The target is a Burkholderiales protein containing an antitoxin Xre/MbcA/ParS-like toxin-binding domain; the sequence here may cover just one domain. The site spans its N-terminal segment and several helices and loops in its C-terminal half.

Target sequence: MDSFVGLDIPVNEGLLVSEADICTALSISPQTLREEVEENRMFSVAYQNRELYPLFFSDKQFPRDELAEVCKALERLPSVGKWLFLTNPSYSLGGISPLEALKQRKFKQVLVLAYAFADL

Starting minibinder, 72 residues: MTSEEYVAELKKAFDEAMKALESANKKEAYKINEDFLKAFLKIVAKAGGVSEELSAFFVELKNRVVEKVKSQ

Here is the predicted structure of the unmutated complex.
């Protein structure tokens, strides 16, 4: 059972949301959500026996295909590792997070970094 | 390797990172954090999961990196 103590903050800030909320935000069914997770285009994290989903998957500022490709590159990581990679400032990206770098259209740089992290 | 052995391995990396952070500038602090995240994820993969004990090291180091960066 995964238990990461640092998730209280993003959960309390509404950055990790329920299945119902992410499905509503994306206008998709729970079945479609499960398919996205199974195909490694999205992921969930466990928090206090709940499956929560990063709200950033619903943010239209991210090209969906790019975020999905980064998630696939990270598929070997535990889900909390994918969250940590995407949300933490990166030295290799000049001090911004991979998420912020994607907003800045730096997809290839993020993808290269994702592969480097996944090669554990 | 046992759960206790994985914790000890990460603690060693944590202690080295904390020492390096004492004299780090902003860029160095980000590098230390990124390197520790890699070490953390490697140990989590070997252990087969994330525990509160393992994750506490990452959270503490990240908090100190944030404090270091804010002070600059």
């Amino acid at each position: 059972m995964d238990s990461f103590v640092g998730l209280d903050i993003p959960v309390n800030e509404g950055l990790l949301v329920s299945e119902a909320d992410i499905c509503t935000a994306l206008s998709i069914s729970p079945q479609t959500l499960r398919e996205e997770v199974e195909e490694n285009r999205m992921f969930s994290v466990a928090y206090q026996n709940r499956e929560l989903y990063p709200l950033f998957f619903s943010d239209k500022q991210f090209p969906r295909d790019e975020l999905a490709e980064v998630c696939k590159a990270l598929e070997r990581l535990p889900s909390v590792g994918k969250w940590l990679f995407l949300t933490n400032p990166s030295y290799s990206l000049g001090g911004i997070s991979p998420l912020e770098a994607l907003k800045q259209r730096k997809f290839k740089q993020v993808l290269v970094l994702a592969y480097a992290f996944a090669d554990l | 390797m046992t759960s206790e052995e994985y914790v000890a391995e990460l603690k060693k990396a944590f202690d080295e990172a904390m020492k390096a952070l004492e004299s780090a500038n902003k860029k160095e602090a980000y590098k230390i954090n990124e390197d520790f995240l890699k070490a953390f994820l490697k140990i989590v993969a070997k252990a087969g999961g994330v525990s509160e004990e393992l994750s506490a090291f990452f959270v503490e180091l990240k908090n100190r990196v944030v404090e270091k960066v804010k002070s600059q």

All structures and binding outcomes here are computed, and none has been measured. Each design makes substitutions in the parent, the best binder so far, and is compared with it.

## Design 1

Q: What happens on changing valine 59 to leucine in the binder's helix 3?

A: Predicted binding is weaker. Val59 rests against target Phe4, whereas leucine only grazes Phe4 and Gly6. Binder Val50 also loses its backbone hydrogen bonds to target Asp2 and Ser3, so the longer side chain may unsettle the target's N-terminal segment.

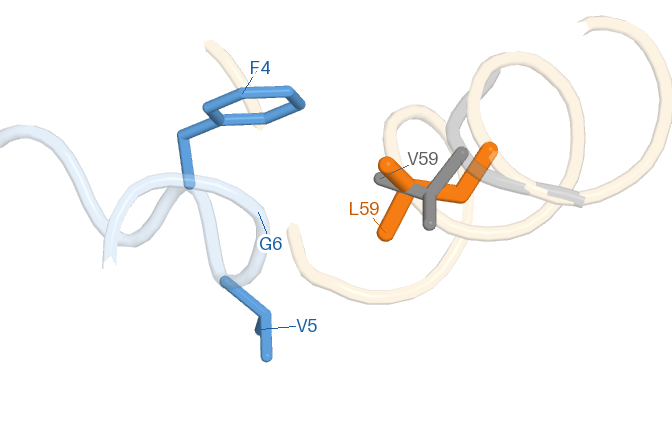
Valine 59 to leucine near target Phe4, Val5 and Gly6, with the old side chain gray, the new one orange and target residues blue. Here and below, any dashes link polar atoms that lie close in one sampled model; some don't hold up in repeat predictions, and the text doesn't count them.

## Design 2

Q: What about glutamate 52 to glycine, also in helix 3?

A: This weakens predicted binding. Glu52 lies against target Ser3 and Val5 and shares a backbone hydrogen bond with Ser3. Glycine keeps no stable contact. Its backbone could still make that bond, so added flexibility and lost packing are plausible causes.

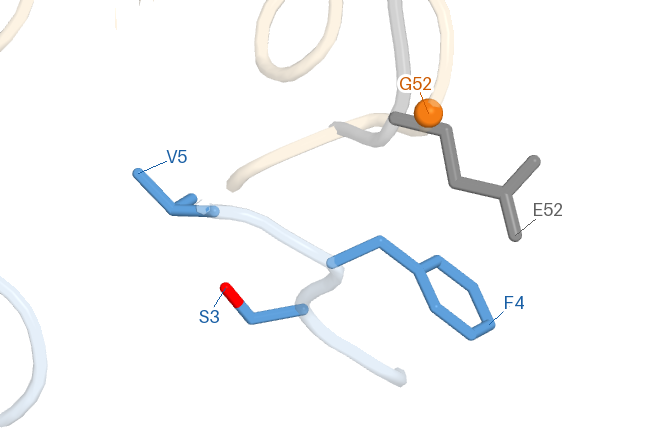
Glutamate 52 to glycine beside target Ser3, Phe4 and Val5.

## Design 3

Q: How does helix 2 take leucine 41 to proline with valine 44 to isoleucine?

A: Predicted binding is far weaker. In the parent, Leu41 meets target Leu77, Gly81 and Phe117, while Val44 meets target Pro78. The new design has no reliable docked structure. Helix-breaking proline is the likelier cause, though neither substitution is tried alone.

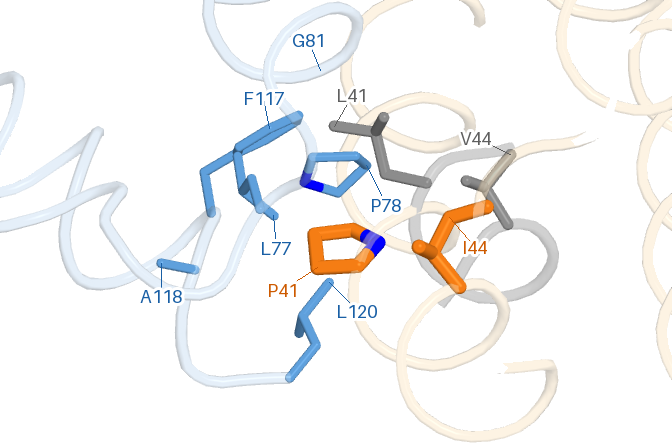
Leucine 41 to proline and valine 44 to isoleucine near target Pro78, Gly81 and Phe117.

## Design 4

Q: What follows from leucine 37 to methionine in helix 2 and phenylalanine 58 to arginine in helix 3?

A: The pair gives much weaker predicted binding. Leu37 normally covers target Leu84 and Phe117, and Phe58 covers target Phe4 and Leu84. With the binder's placement now uncertain, one can only infer that arginine's charge suits this greasy patch poorly; methionine may contribute too.

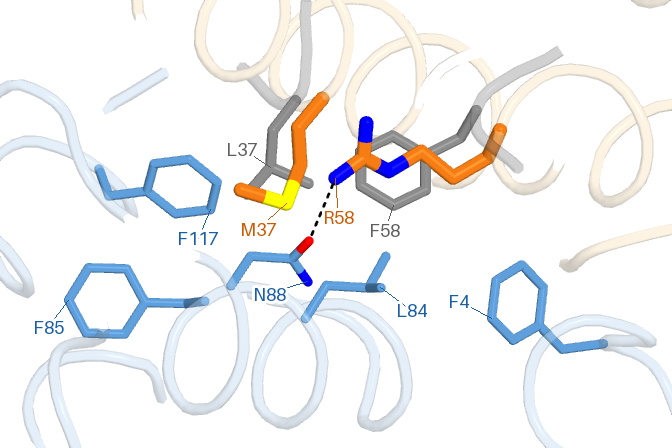
Leucine 37 to methionine and phenylalanine 58 to arginine near target Phe4, Leu84 and Phe117.

## Design 5

Q: And leucine 41 to tyrosine with phenylalanine 58 to glutamine?

A: Again, predicted binding is far weaker, and no convincing complex emerges. Tyrosine may be too bulky where Leu41 approaches target Gly81, while glutamine puts a polar group where Phe58 meets target Phe4 and Leu84. Either could account for the result.

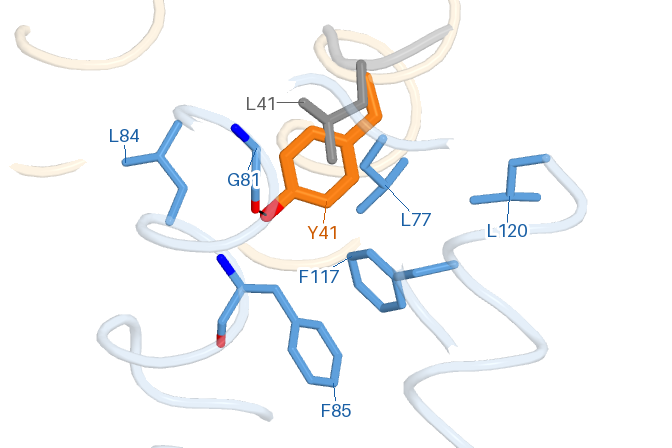
Leucine 41 to tyrosine near target Leu77, Gly81 and Phe117.

## Design 6

Q: What comes of phenylalanine 40 to glycine in helix 2, plus valine 59 to alanine?

A: Predicted binding weakens. Glycine gives up Phe40's packing against target Phe4 and Leu84. The binder shifts, taking position 59 from target Phe4 to Gly6, Leu7 and Leu84, and binder Val50 loses its backbone hydrogen bonds. Shrinking both side chains may leave too little to hold the original position.

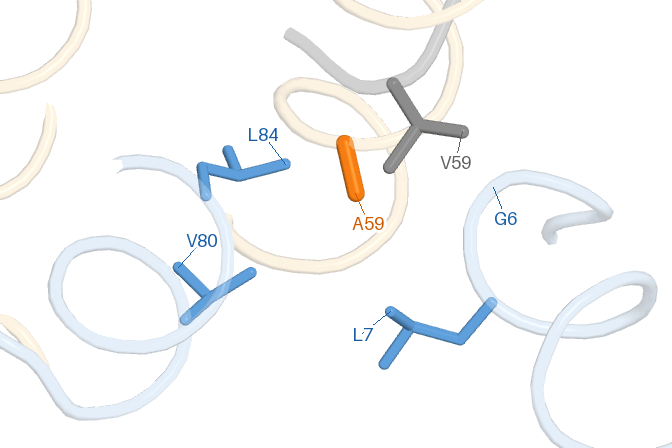
Valine 59 to alanine near target Gly6, Leu7 and Leu84, with the old binder laid onto the new pose.

## Design 7

Q: Does lysine 62 to phenylalanine, in helix 3, make a difference?

A: Predicted binding is essentially unchanged. Lys62 touches target Asn88 and hydrogen-bonds to it. Phenylalanine cannot make that bond but lies against both Asn88 and Pro89, which perhaps compensates. The parent keeps its lysine.

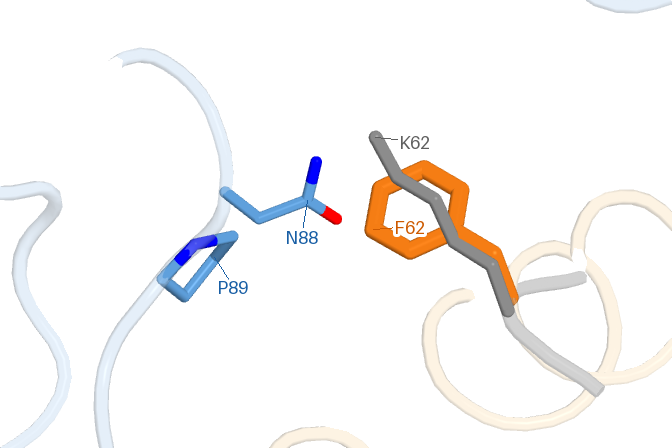
Lysine 62 to phenylalanine beside target Asn88 and Pro89.

## Design 8

Q: What does serine 51 to isoleucine do in the loop between helices 2 and 3?

A: It makes predicted binding weaker. Serine only skims target Ser3, and isoleucine only skims target Asp2. Next door, however, binder Glu52 loses its backbone hydrogen bond to Ser3. A bulky nonpolar residue may disturb the turn into helix 3.

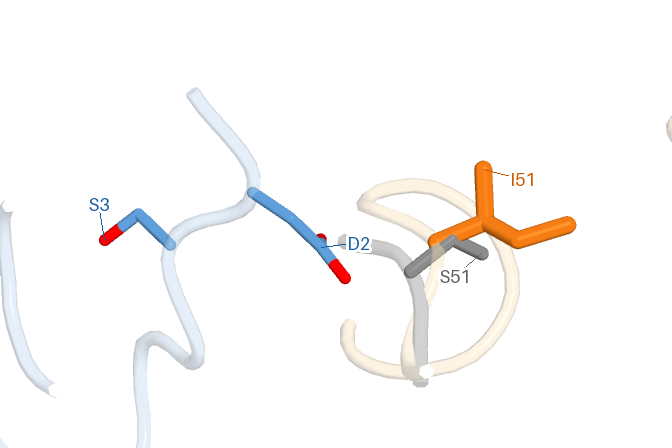
Serine 51 to isoleucine near target Asp2 and Ser3.

## Design 9

Q: How do tyrosine 30 to tryptophan and lysine 31 to leucine fare in helix 2?

A: Together they weaken predicted binding. Tyr30 spans target Pro89, Tyr91 and Gly95, but tryptophan retains only Pro89. Leucine hardly reaches target Tyr91, which Lys31 lies against. Binder Glu34 also loses its hydrogen bonds to target Ser92, suggesting a poorer fit along this loop.

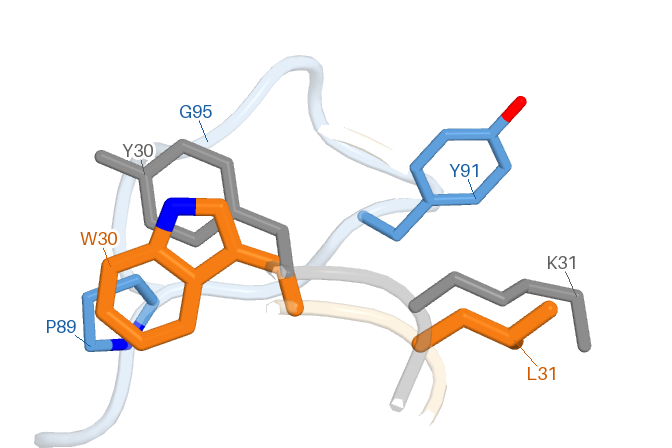
Tyrosine 30 to tryptophan and lysine 31 to leucine near target Pro89, Tyr91 and Gly95.

## Design 10

Q: What is the effect of glutamate 34 to lysine in helix 2?

A: Predicted binding becomes far weaker. Glu34 hydrogen-bonds to the side chains of target Ser90 and Ser92 and the backbone of Tyr91 and Ser92. With lysine, the binder cannot be placed reliably. The loop probably needs a hydrogen-bond acceptor here, and lysine's positive tip can only donate.

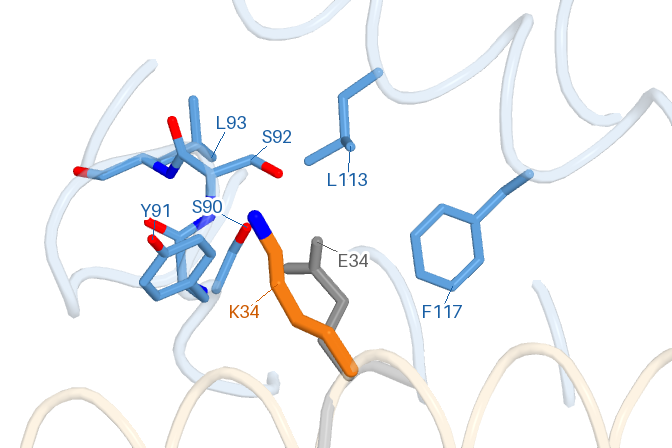
Glutamate 34 to lysine near target Ser90, Tyr91 and Ser92, with the variant laid onto the parent's pose.

## Design 11

Q: What about alanine 45 to valine, late in helix 2?

A: Predicted binding is stronger, and this design becomes the parent. Alanine has no lasting contact with the target, while valine just reaches target Pro78 and Leu120. Its extra methyl groups plausibly extend the nonpolar interface, though the new contacts are light.

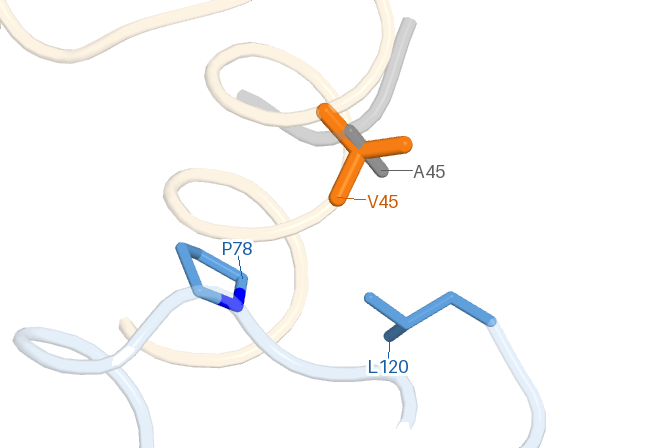
Alanine 45 to valine near target Pro78 and Leu120.

## Design 12

Q: How does the loop respond to valine 50 to histidine?

A: The result is weaker predicted binding. Val50 sits against target Asp2 and Phe4, and its backbone hydrogen-bonds to Asp2 and Ser3. Histidine keeps the packing and adds target Val80, but both bonds disappear, as does binder Glu52's bond to Ser3. The ring may push the two backbones out of alignment.

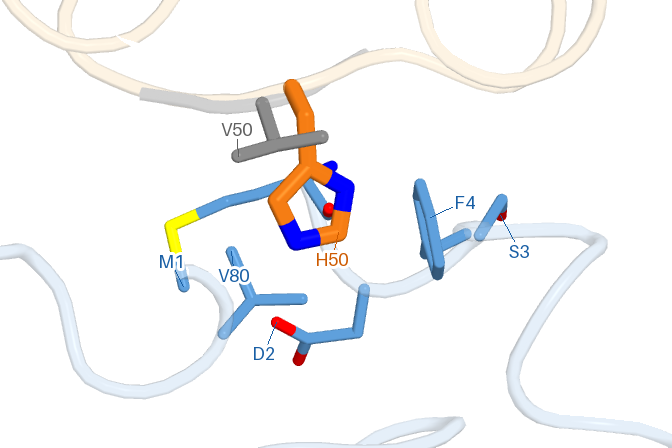
Valine 50 to histidine near target Asp2, Ser3, Phe4 and Val80.

## Design 13

Q: What happens with tyrosine 30 to glutamate and leucine 37 to lysine?

A: Predicted binding is much weaker, with no dependable binding arrangement. Charges replace both the ring against target Pro89 and Tyr91 and the leucine against target Leu84 and Phe117. Burying charge on these surfaces is probably costly, but the two effects cannot be separated.

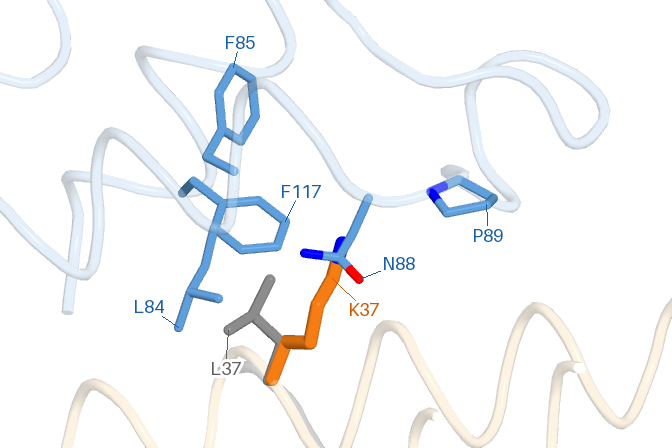
Leucine 37 to lysine near target Leu84 and Phe117, with the variant laid onto the parent's pose.

## Design 14

Q: What of valine 45 to alanine, with alanine 56 to glutamate in helix 3?

A: This combination leaves predicted binding far weaker. Position 45 loses its light contact with target Pro78 and Leu120, and position 56 no longer brushes target Val5. Undoing design 11 probably explains part of the drop, and glutamate may add to it; such slight contacts hardly explain its size.

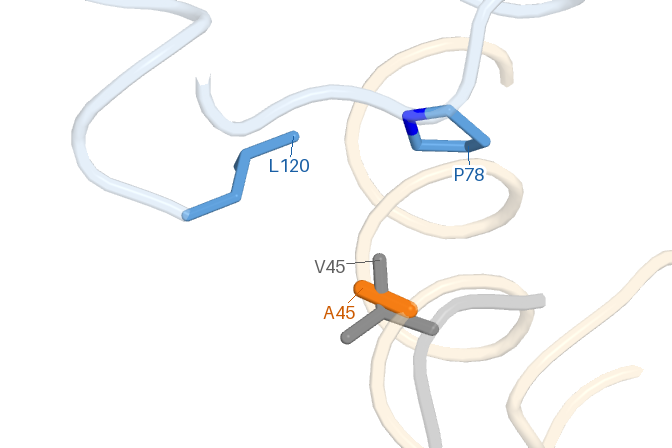
Valine 45 to alanine near target Pro78 and Leu120.

## Design 15

Q: What follows from phenylalanine 40 to leucine with serine 51 to threonine?

A: Predicted binding strengthens, and both substitutions pass into the new parent. Leucine only grazes target Phe4, where phenylalanine presses on Phe4 and Leu84. Threonine, like serine, skims target Ser3. Binder Leu41 gains target Leu120, but binder Glu34 loses bonds to the side chains of target Ser90 and Ser92. These contacts do not explain the gain, and neither substitution can be credited alone.

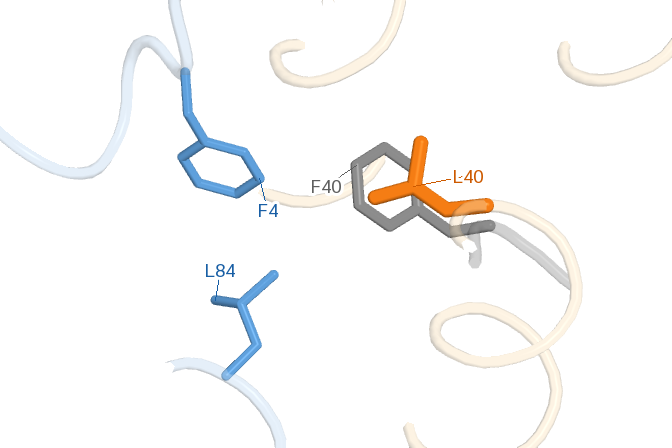
Phenylalanine 40 to leucine near target Phe4 and Leu84.

## Design 16

Q: How about asparagine 33 to phenylalanine in helix 2, with lysine 68 to valine in helix 3?

A: Predicted binding is weaker. Asn33 hardly reaches target Asn88, whereas phenylalanine lies against Asn88 and Pro89. Neither residue at 68 holds a target contact. Binder Leu41 loses target Gly81 and Leu120, and binder Glu52 loses its bond to target Ser3, so gains at one edge may cost fit elsewhere.

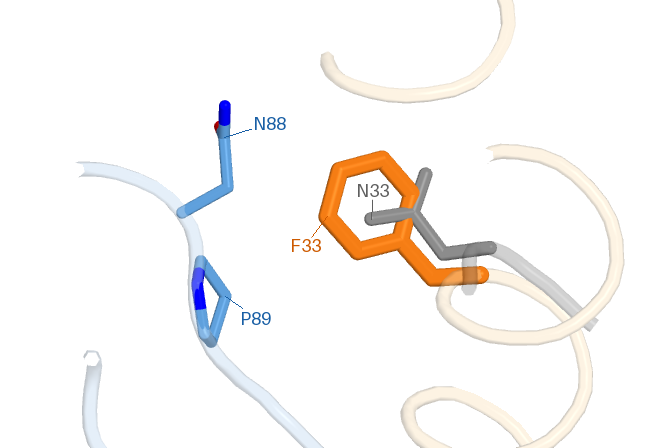
Asparagine 33 to phenylalanine beside target Asn88 and Pro89.

## Design 17

Q: What do leucine 40 to phenylalanine and alanine 56 to leucine bring?

A: They bring weaker predicted binding. Phe40 regains target Phe4 and Leu84, and Leu56 sits more fully against target Val5 than alanine does. Yet binder Leu41 loses target Leu120, and binder Val59 loses Val5. The added bulk may crowd the interface, although either substitution could be responsible.

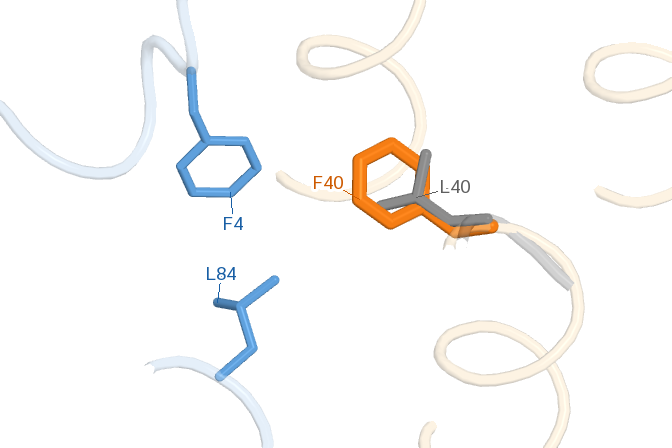
Leucine 40 to phenylalanine near target Phe4 and Leu84.

## What the target wants

The best overall is design 15, which carries phenylalanine 40 to leucine, alanine 45 to valine and serine 51 to threonine. Its modelled interface is confident, and its predicted binding is far stronger than the starting binder's.

Final sequence: MTSEEYVAELKKAFDEAMKALESANKKEAYKINEDFLKALLKIVVKAGGVTEELSAFFVELKNRVVEKVKSQ

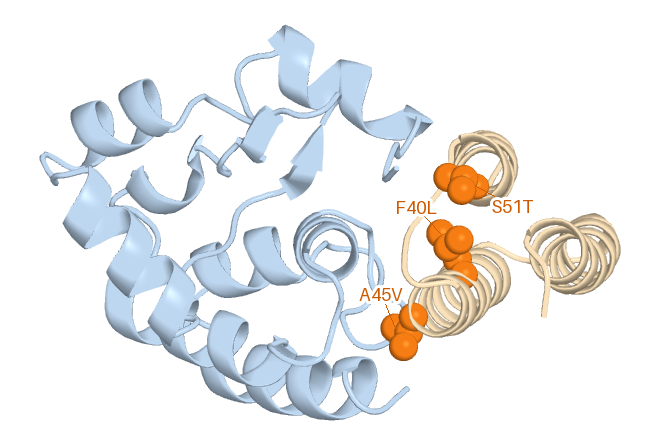
The final complex, with the target pale blue, the binder pale orange and side chains that differ from the start as orange spheres.

The predictions favor a nonpolar center: binder Leu37 and Leu41 against target Leu84, Gly81, Phe117 and Leu120, and binder Phe58 against target Phe4. The evidence for these comes from paired substitutions. Small branched side chains at binder 44 and 45 cover target Pro78, and Leu40 is favored in combination with Thr51.

At one edge, the predictions favor an acceptor, binder Glu34, facing the backbone of target Tyr91, with binder Tyr30 and Lys31 against that loop. At the other, they favor binder Val50 and Glu52 making backbone hydrogen bonds to target Asp2 and Ser3, with binder Val59 nearby. Binder position 62 accepts lysine or phenylalanine.

The predictions argue against charge or proline in the nonpolar center, lysine at binder 34, glycine at 52, and bulkier residues such as histidine at 50, isoleucine at 51 or leucine at 59. Extra local packing is not enough when it comes with lost backbone hydrogen bonds or a poorer fit elsewhere.